Design review of a minibinder against a putative pre-16S rRNA nuclease

The target was the putative pre-16S rRNA nuclease of Francisella tularensis subsp. holarctica, or possibly one domain of it.

Target sequence: MFQSLIAIDYGKARIGIASGQMITKTATPIGTVEAYDGVPNWIELDKIIKRWNPSDIIIGLPLDTQNFETDITKSAKDFAKEVQQRYQRKVHLINEAYSTREARWRLEEVKSKKVSHIKVDALAACVILETWMSEN

Starting binder, 90 residues: MSEKEREEREATEALEFFAFEAEFLLEFGDREELGAMVLEAMGQENPADTLSKMRAKGEEARAAGKSNEEILEIAREFHRKVKEAILAAQ

Predicted starting complex, target first:
């Protein structure tokens, strides 16, 4: 019916998830999915992807400030390959070094505390999606 | 299709997306606090009505003669309110 986008902030213990649409170029933090040593709860992720039926999935590629790959970078690339194979959607990797810092700034701006269900990870995914939409 | 027809479809789709997004936030798990805030912002208790309410709002705006740009801004304003509620939820 409508075209939606999903962005993922990958982590080994937890992944952040945001949704968005190109018509308004808006993104919303919609939650997190637990992970164990980089393997997400695929049952939960499947539910999200099935429900949203995104045309595109954007995954942040965490690089250090000198643009070198780290262990988490390799895990994020492996995760992206699994997502593409599993869901058969367009997957985009976007270089993202500062999404967590931006997420914290937004929480500080509204003086948010005790926001356990809106975690820095989900808001970082929101920043990732906004960045991708601004460039595409 | 005409530019006007495309703009009308896009404005309607933006509202429908937003209703769907609110419905998702109300249904899934550890986001119950966000669900309550979304319901308050929309004036509804029942998540199942959210999509139909957003569609009805689009139809109402068209019946009132609002432009496609005005309808699209309504969609953006609802998103802004929901996002602010999500960020402010404690």
């Amino acid at each position: 019916m409508f075209q939606s986008l999903i962005a993922i902030d990958y982590g080994k213990a937890r992944i952040g998830i945001a949704s968005g649409q190109m018509i308004t170029k808006t993104a919303t933090p919609i939650g997190t999915v637990e992970a164990y040593d980089g393997v997400p709860n695929w049952i939960e992720l499947d539910k999200i992807i099935k429900r949203w039926n995104p045309s595109d999935i954007i995954i942040g590629l965490p690089l250090d400030t000198q643009n070198f790959e780290t262990d988490i970078t390799k895990s994020a690339k492996d995760f992206a390959k699994e997502v593409q194979q599993r869901y058969q959607r367009k997957v985009h990797l976007i270089n993202e070094a500062y999404s967590t810092r931006e997420a914290r700034w937004r929480l500080e701006e509204v003086k948010s505390k005790k926001v356990s269900h809106i975690k820095v990870d989900a808001l970082a995914a929101c920043v990732i999606l906004e960045t991708w939409m601004s460039e595409n | 299709m005409s530019e006007k027809e495309r703009e009308e479809r896009e404005a309607t789709e933006a509202l429908e997306f937003f209703a769907f997004e609110a419905e998702f936030l109300l249904e899934f798990g550890d986001r119950e606090e966000l669900g309550a805030m979304v319901l308050e912002a929309m004036g509804q208790e029942n998540p199942a009505d959210t999509l139909s309410k957003m569609r009805a709002k689009g139809e109402e705006a068209r019946a009132a003669g609002k432009s496609n740009e005005e309808i699209l801004e309504i969609a953006r304003e609802f998103h802004r309110k929901v996002k602010e509620a999500i960020l402010a939820a404690q």

The site centred on the target's strands and connecting loop from S19 to T32. Target F2, R51 and W52 offered broad side chains to pack against, and a charged patch held target R106 and E130. The binder met this surface mainly through its first and fourth helices. All structures and binding changes described here were computed, and none was measured.

Step 1 changed E to I at position 13, E to W at position 27 and R to W at position 31. Binder E13 had grazed the target, E27 had formed a salt bridge with target R51, and R31 had rested on target I30 and G31. With these edits, predicted affinity fell. The variant could not be placed reliably, though losing the salt bridge may have contributed.

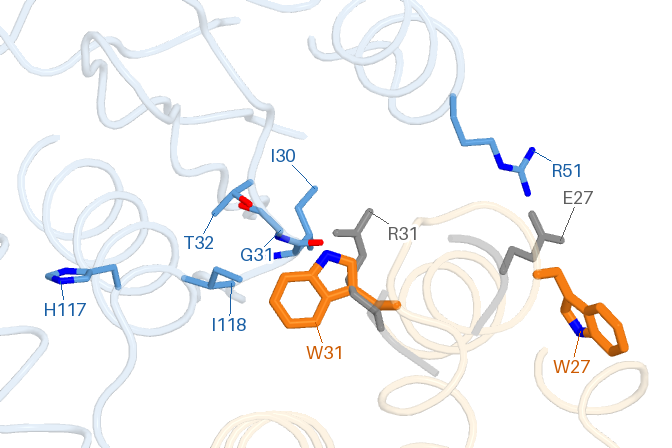
Binder R to W at position 31 and E to W at position 27 near target I30, G31 and R51, with old side chains gray, new ones orange and target residues blue. In every panel, a dashed line is a polar contact in that particular model; the text counts only contacts that most of the models share.

Step 2 changed F to S at position 18 and Q to G at position 44. Binder F18 had only brushed target Q21, and Q44, in a loop, had no lasting contact. The variant showed better predicted binding and became the current lead. Neither new residue added a contact, so the interface did not explain the gain.

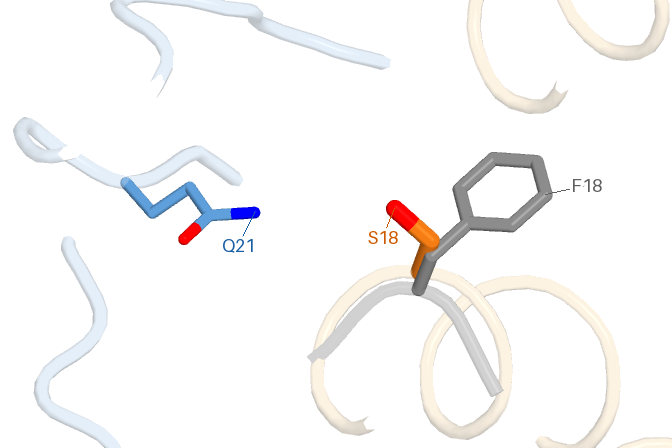
Binder F to S at position 18, beside target Q21.

Step 3 changed F to E at position 20, F to P at position 28 and N to D at position 68. Binder F20 had lain against target F2, R51 and W52, F28 had skimmed target R51, and N68 had been outside the interface. The edits greatly weakened predicted binding. No dependable complex emerged, but a carboxylate was probably a poor substitute for a ring among aromatic neighbours.

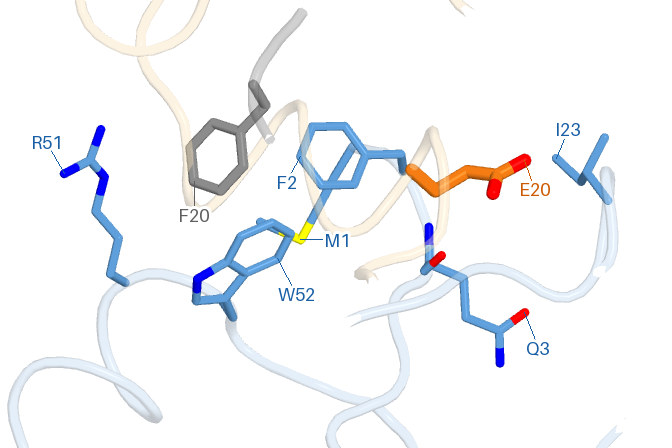
Binder F to E at position 20, overlaid on the earlier pose near target F2, R51 and W52.

Step 4 changed only E to F at position 10, where the glutamate, early in the first helix, had leaned on target I23. Modelled affinity fell sharply. A ring might have seemed a natural partner for isoleucine, and without a trustworthy structure the cause remained unclear.

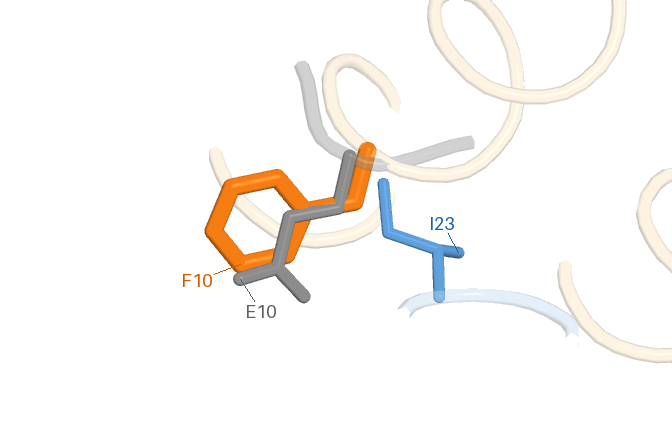
Binder E to F at position 10, beside target I23.

Step 5 changed A to L at position 14 and F to Y at position 20. Binder A14 had made a backbone hydrogen bond to target Q21, and F20 had met target F2, R51 and W52. The variant showed much poorer predicted binding. Its placement was uncertain, but both side chains grew, so crowding was plausible.

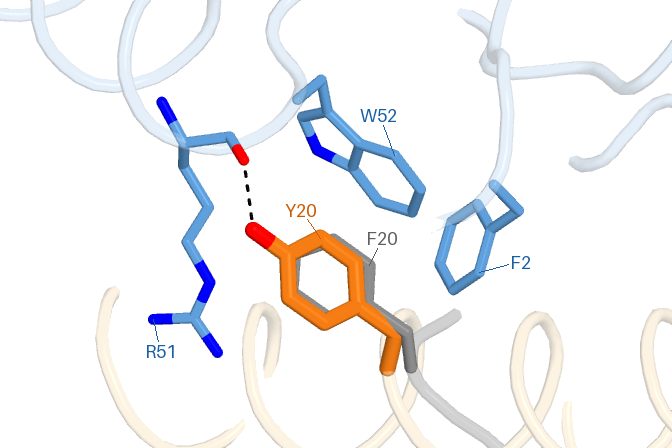
Binder F to Y at position 20, with target F2, R51 and W52.

Step 6 changed A to I at position 14 and F to W at position 17. The alanine's backbone had bonded to target Q21, while binder F17 had nestled among target F2, S4, S19, G20, Q21 and W52. The pair severely weakened computed binding. No reliable contacts could be read, although the closely surrounded phenylalanine suggested little room for extra bulk on this helix face.

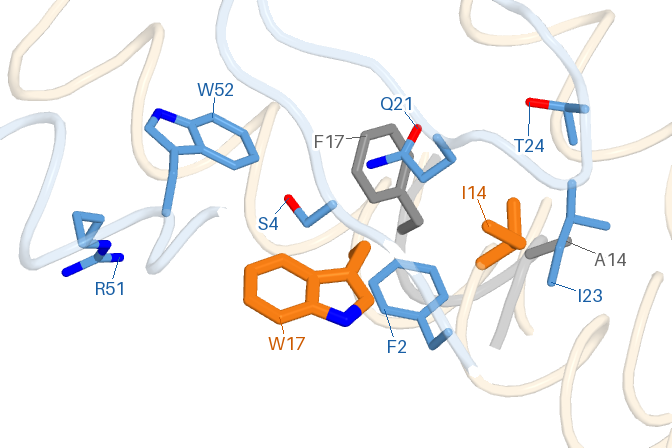
Binder F to W at position 17 and A to I at position 14, near target F2, Q21, I23 and W52.

Step 7 changed F to R at position 20, L to E at position 25 and K to G at position 83. Binder F20 had covered the target's aromatic patch, and L25 had touched target I30. Binder K83, in the fourth helix, had bonded to the target A27 backbone and paired with target E130, close to the like charge of target R106. Predicted affinity dropped steeply. The binding mode was unresolved, and charging two nonpolar contacts, deleting a salt bridge or loosening the helix with glycine could each have hurt.

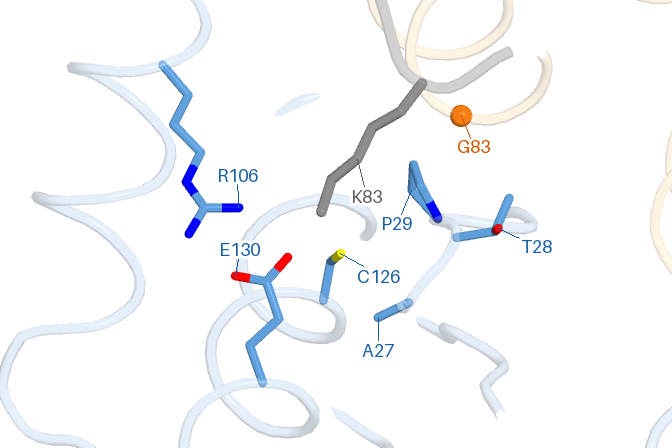
Binder K to G at position 83, near target A27, R106 and E130.

Step 8 changed H to M at position 79, K to L at position 83 and I to M at position 86. Binder H79 had hydrogen-bonded to target A27 and T28, K83 had engaged target A27 and E130, and I86 had touched target P29. The variant showed poorer modelled binding. Its geometry was unsettled, but nonpolar side chains could not have supplied the former bonds to the target strand.

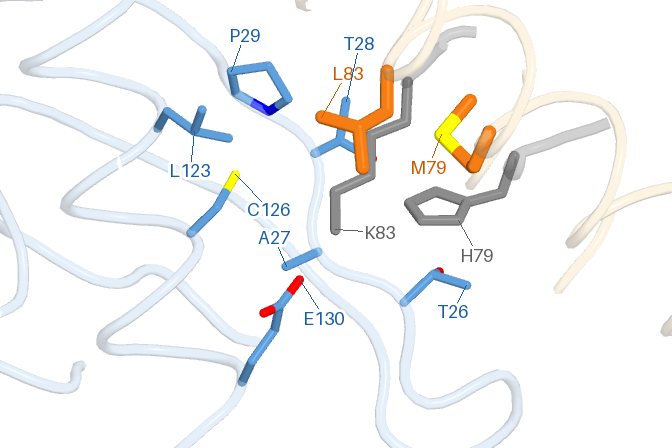
Binder H to M at position 79 and K to L at position 83, near target A27, T28 and E130.

Step 9 changed S to D at position 18 and K to R at position 83. The serine had lightly touched target Q21, and the lysine had linked target A27 and E130. These edits weakened predicted binding by a wide margin. No clear arrangement was found. Arginine kept the charge but may have fitted badly beside target R106, or aspartate may have destabilised the first helix.

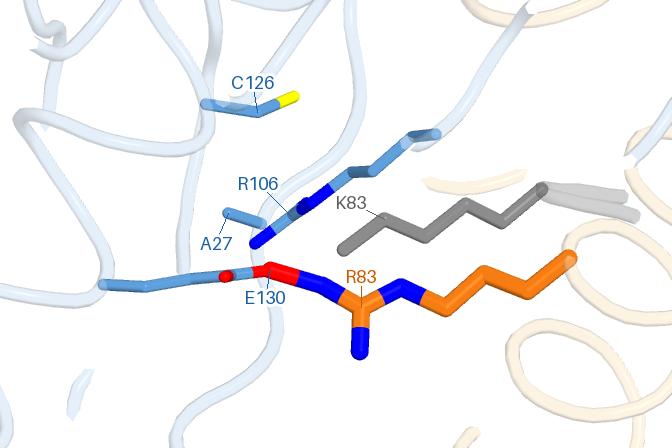
Binder K to R at position 83, with target A27, R106, C126 and E130.

Step 10 changed F to E at position 20, K to R at position 83 and I to V at position 86. The old residues had contacted, respectively, the target's aromatic patch, its A27 and E130, and its P29. Computed affinity fell a long way. The pose was doubtful, and the first two substitutions had each appeared in an earlier loss, so neither could be singled out.

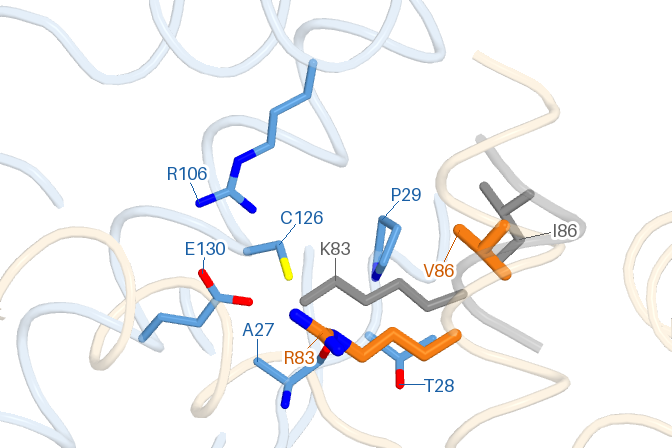
Binder K to R at position 83 and I to V at position 86, overlaid on the earlier pose near target P29, R106 and E130.

Step 11 changed E to I at position 10, K to E at position 83 and L to E at position 87. Binder E10 had touched target I23, K83 had paired with target E130, and L87 had rested against target L123. The variant showed far poorer predicted binding. It could not be positioned with certainty, but repulsion from target E130 and a charge beside a leucine were likely liabilities.

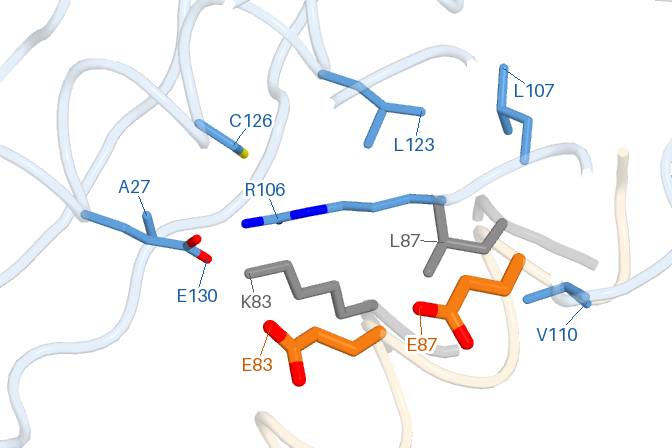
Binder K to E at position 83 and L to E at position 87, near target R106, L123 and E130.

Step 12 changed F to Y at position 17, E to Q at position 21 and F to Y at position 24. All three old residues had touched target W52, with binder E21 also bonding to target S19 and T28, and F24 reaching target I30 and R51. The edits improved predicted binding and were carried into the current lead. Binder Y17 added hydrogen bonds to target S19 and the G20 backbone, binder Q21 kept the bond to target S19, and binder Y24 retained its neighbours. Binder E13 and E16 also gained hydrogen bonds to target Q21 and M1, respectively. Preserving shape while adjusting polar groups probably helped, though no edit was isolated.

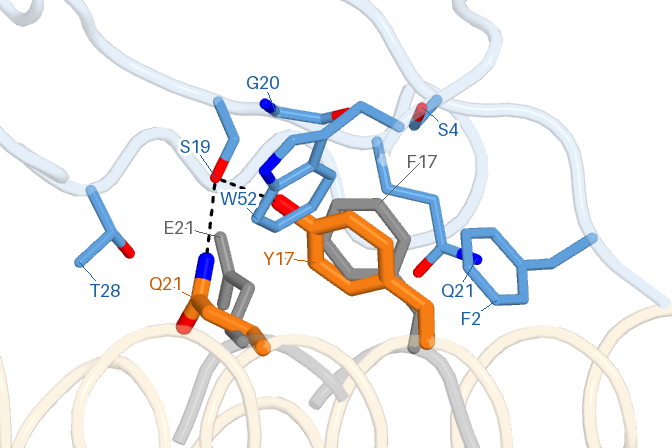
Binder F to Y at position 17 and E to Q at position 21, near target S19, G20, T28 and W52.

Step 13 changed F to E at position 20 and Y to V at position 24. Both rings had lain against target R51 and W52. With this pair, modelled affinity fell. Binder V24 kept the tyrosine's partners, whereas E20 lost target F2 and R51 and scarcely reached W52. Binder Y17 also lost its bond to target S19, amid other rearrangements. The missing ring at position 20 seemed the likelier cause.

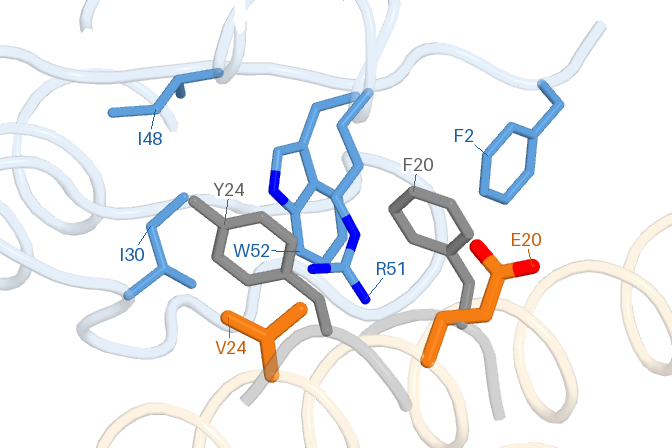
Binder Y to V at position 24 and F to E at position 20, near target F2, I30, R51 and W52.

Step 14 changed E to W at position 23, a first-helix residue with no persistent target contact. The variant showed essentially unchanged predicted binding and was not kept. Tryptophan found no stable partner either, suggesting that this position lay off the binding face.

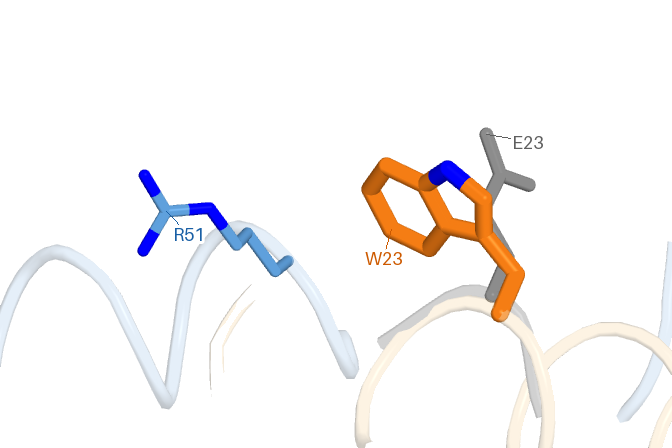
Binder E to W at position 23, with target R51.

Step 15 changed G to E at position 58 and H to D at position 79. Binder G58, in the third helix, had been clear of the target, and H79 by then only rested on target T26. The edits improved computed binding, and both entered the current lead. Binder D79 hydrogen-bonded to target Q21 and T26, while contacts along the first helix shifted and binder Q21 lost its bond to target S19. A short acceptor plausibly suited these polar target side chains, although E58, still without contacts, may have helped by steadying its helix.

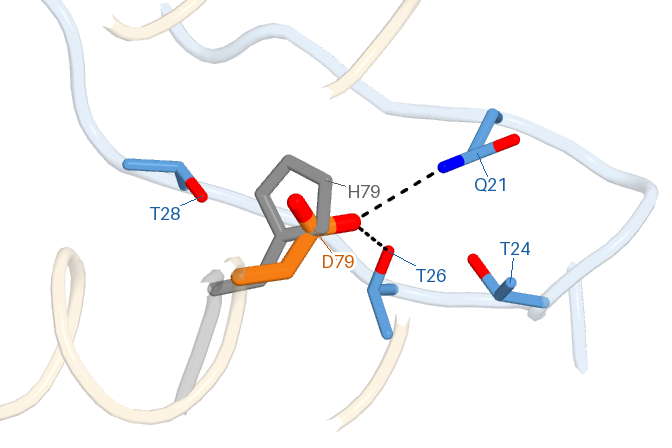
Binder H to D at position 79, near target Q21, T24, T26 and T28.

Step 16 changed E to I at position 33, L to K at position 72 and D to F at position 79. Binder E33 had grazed target I118, L72 had brushed target I23 and T24, and D79 had bonded to target Q21 and T26. Predicted affinity fell heavily. No credible complex was obtained, but phenylalanine could not have made the aspartate's bonds, a likely part of the loss.

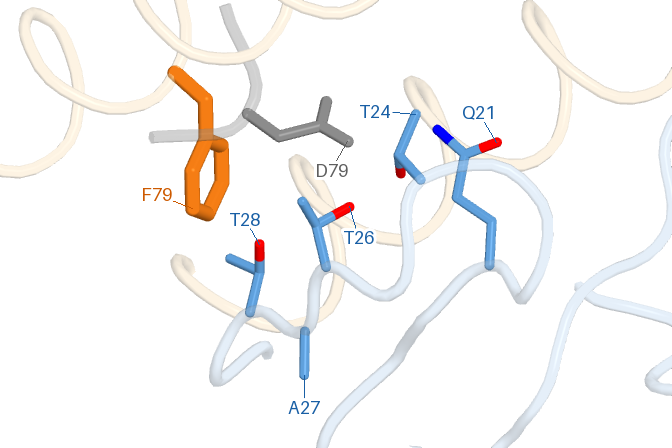
Binder D to F at position 79, overlaid on the earlier pose near target Q21 and T26.

Step 17 changed Y to F at position 17, E to P at position 32 and M to A at position 37. Binder Y17 had bonded to target S19 and G20. In the second helix, E32 had lacked a regular partner and M37 had touched target K119. The variant showed better predicted binding and became the current lead. Binder F17 filled the same pocket, P32 and A37 made no lasting contact, and binder Q21 regained its bond to target S19. The tyrosine hydroxyl thus appeared dispensable, perhaps because glutamine could satisfy that serine, though the gain could also have come from the second helix.

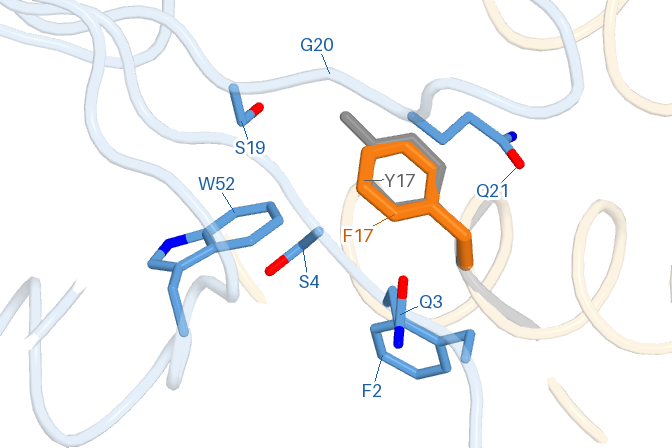
Binder Y to F at position 17, among target F2, S4, S19, G20, Q21 and W52.

Step 18 changed Q to H at position 21 and Y to F at position 24. Binder Q21 had bonded to target S19 and T28, and Y24 had covered target I30, R51 and W52. The edits greatly weakened modelled binding. Histidine held target S19 but lost T28, and binder E10 and E16 lost their packing against target I23 and F2. Since F24 kept the same partners and had served in earlier leads, histidine was the stronger suspect, its rigid ring perhaps unable to span both hydroxyls.

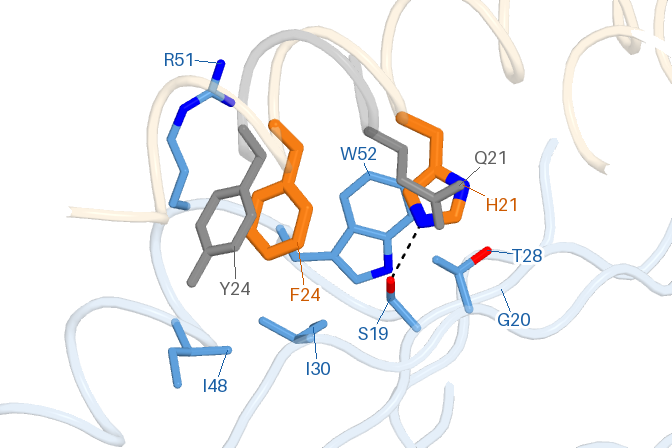
Binder Q to H at position 21 and Y to F at position 24, near target S19, T28, I30 and W52.

Step 19 changed F to Q at position 28, a loop residue that had leaned on target R51. With this edit, predicted affinity rose, and the variant became the current lead. The glutamine made no steady contact, binder E13 gained a bond to the target M1 backbone, and binder R31 left target I118. A polar residue may have suited this rim better, but the contacts offered no clear explanation.

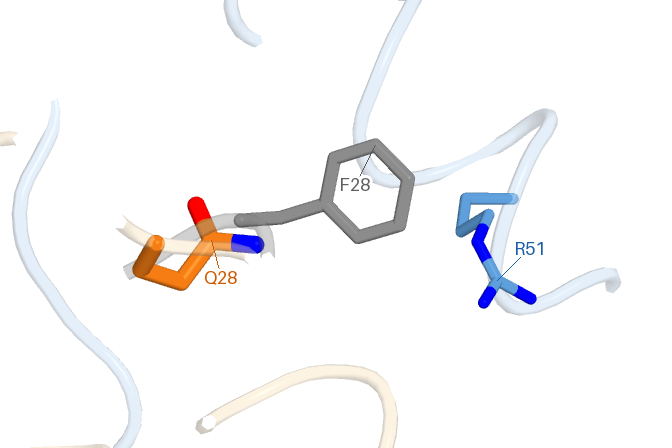
Binder F to Q at position 28, beside target R51.

That design was the best overall, with far better predicted binding than the start and a confidently modelled interface. It carried the new binder residues S18, Q21, Y24, Q28, P32, A37, G44, E58 and D79.

Final sequence: MSEKEREEREATEALEFSAFQAEYLLEQGDRPELGAAVLEAMGGENPADTLSKMRAKEEEARAAGKSNEEILEIAREFDRKVKEAILAAQ

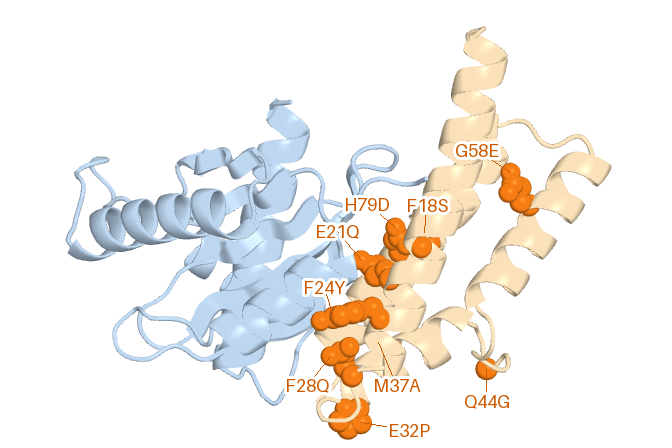
The whole final complex, with the target pale blue, the binder pale orange and side chains that differ from the start as orange spheres.

The predictions favored a first helix presenting aromatic rings to target F2, I30, R51 and W52, with F or Y at binder positions 17 and 24 and F at position 20. They favored a flexible polar residue at position 21, glutamine in the best design, able to reach target S19 and T28. Every lead kept binder E10 and a small A14 near target I23, L25 against target I30, and E27 opposite target R51. On the fourth helix, the preferred set was D79 bonding to target Q21 and T26, K83 pairing with target E130, and L87 against target L123. Binder position 28 did better with glutamine than with phenylalanine.

The clearest thing to avoid was phenylalanine at binder position 10, which caused a large predicted loss by itself. The predictions also disfavored variants with larger residues at position 14, tryptophan at 17, histidine at 21, nonpolar residues at 79, or any tested replacement of F20 or K83. Those edits always came with others, so each remained a caution rather than an isolated effect.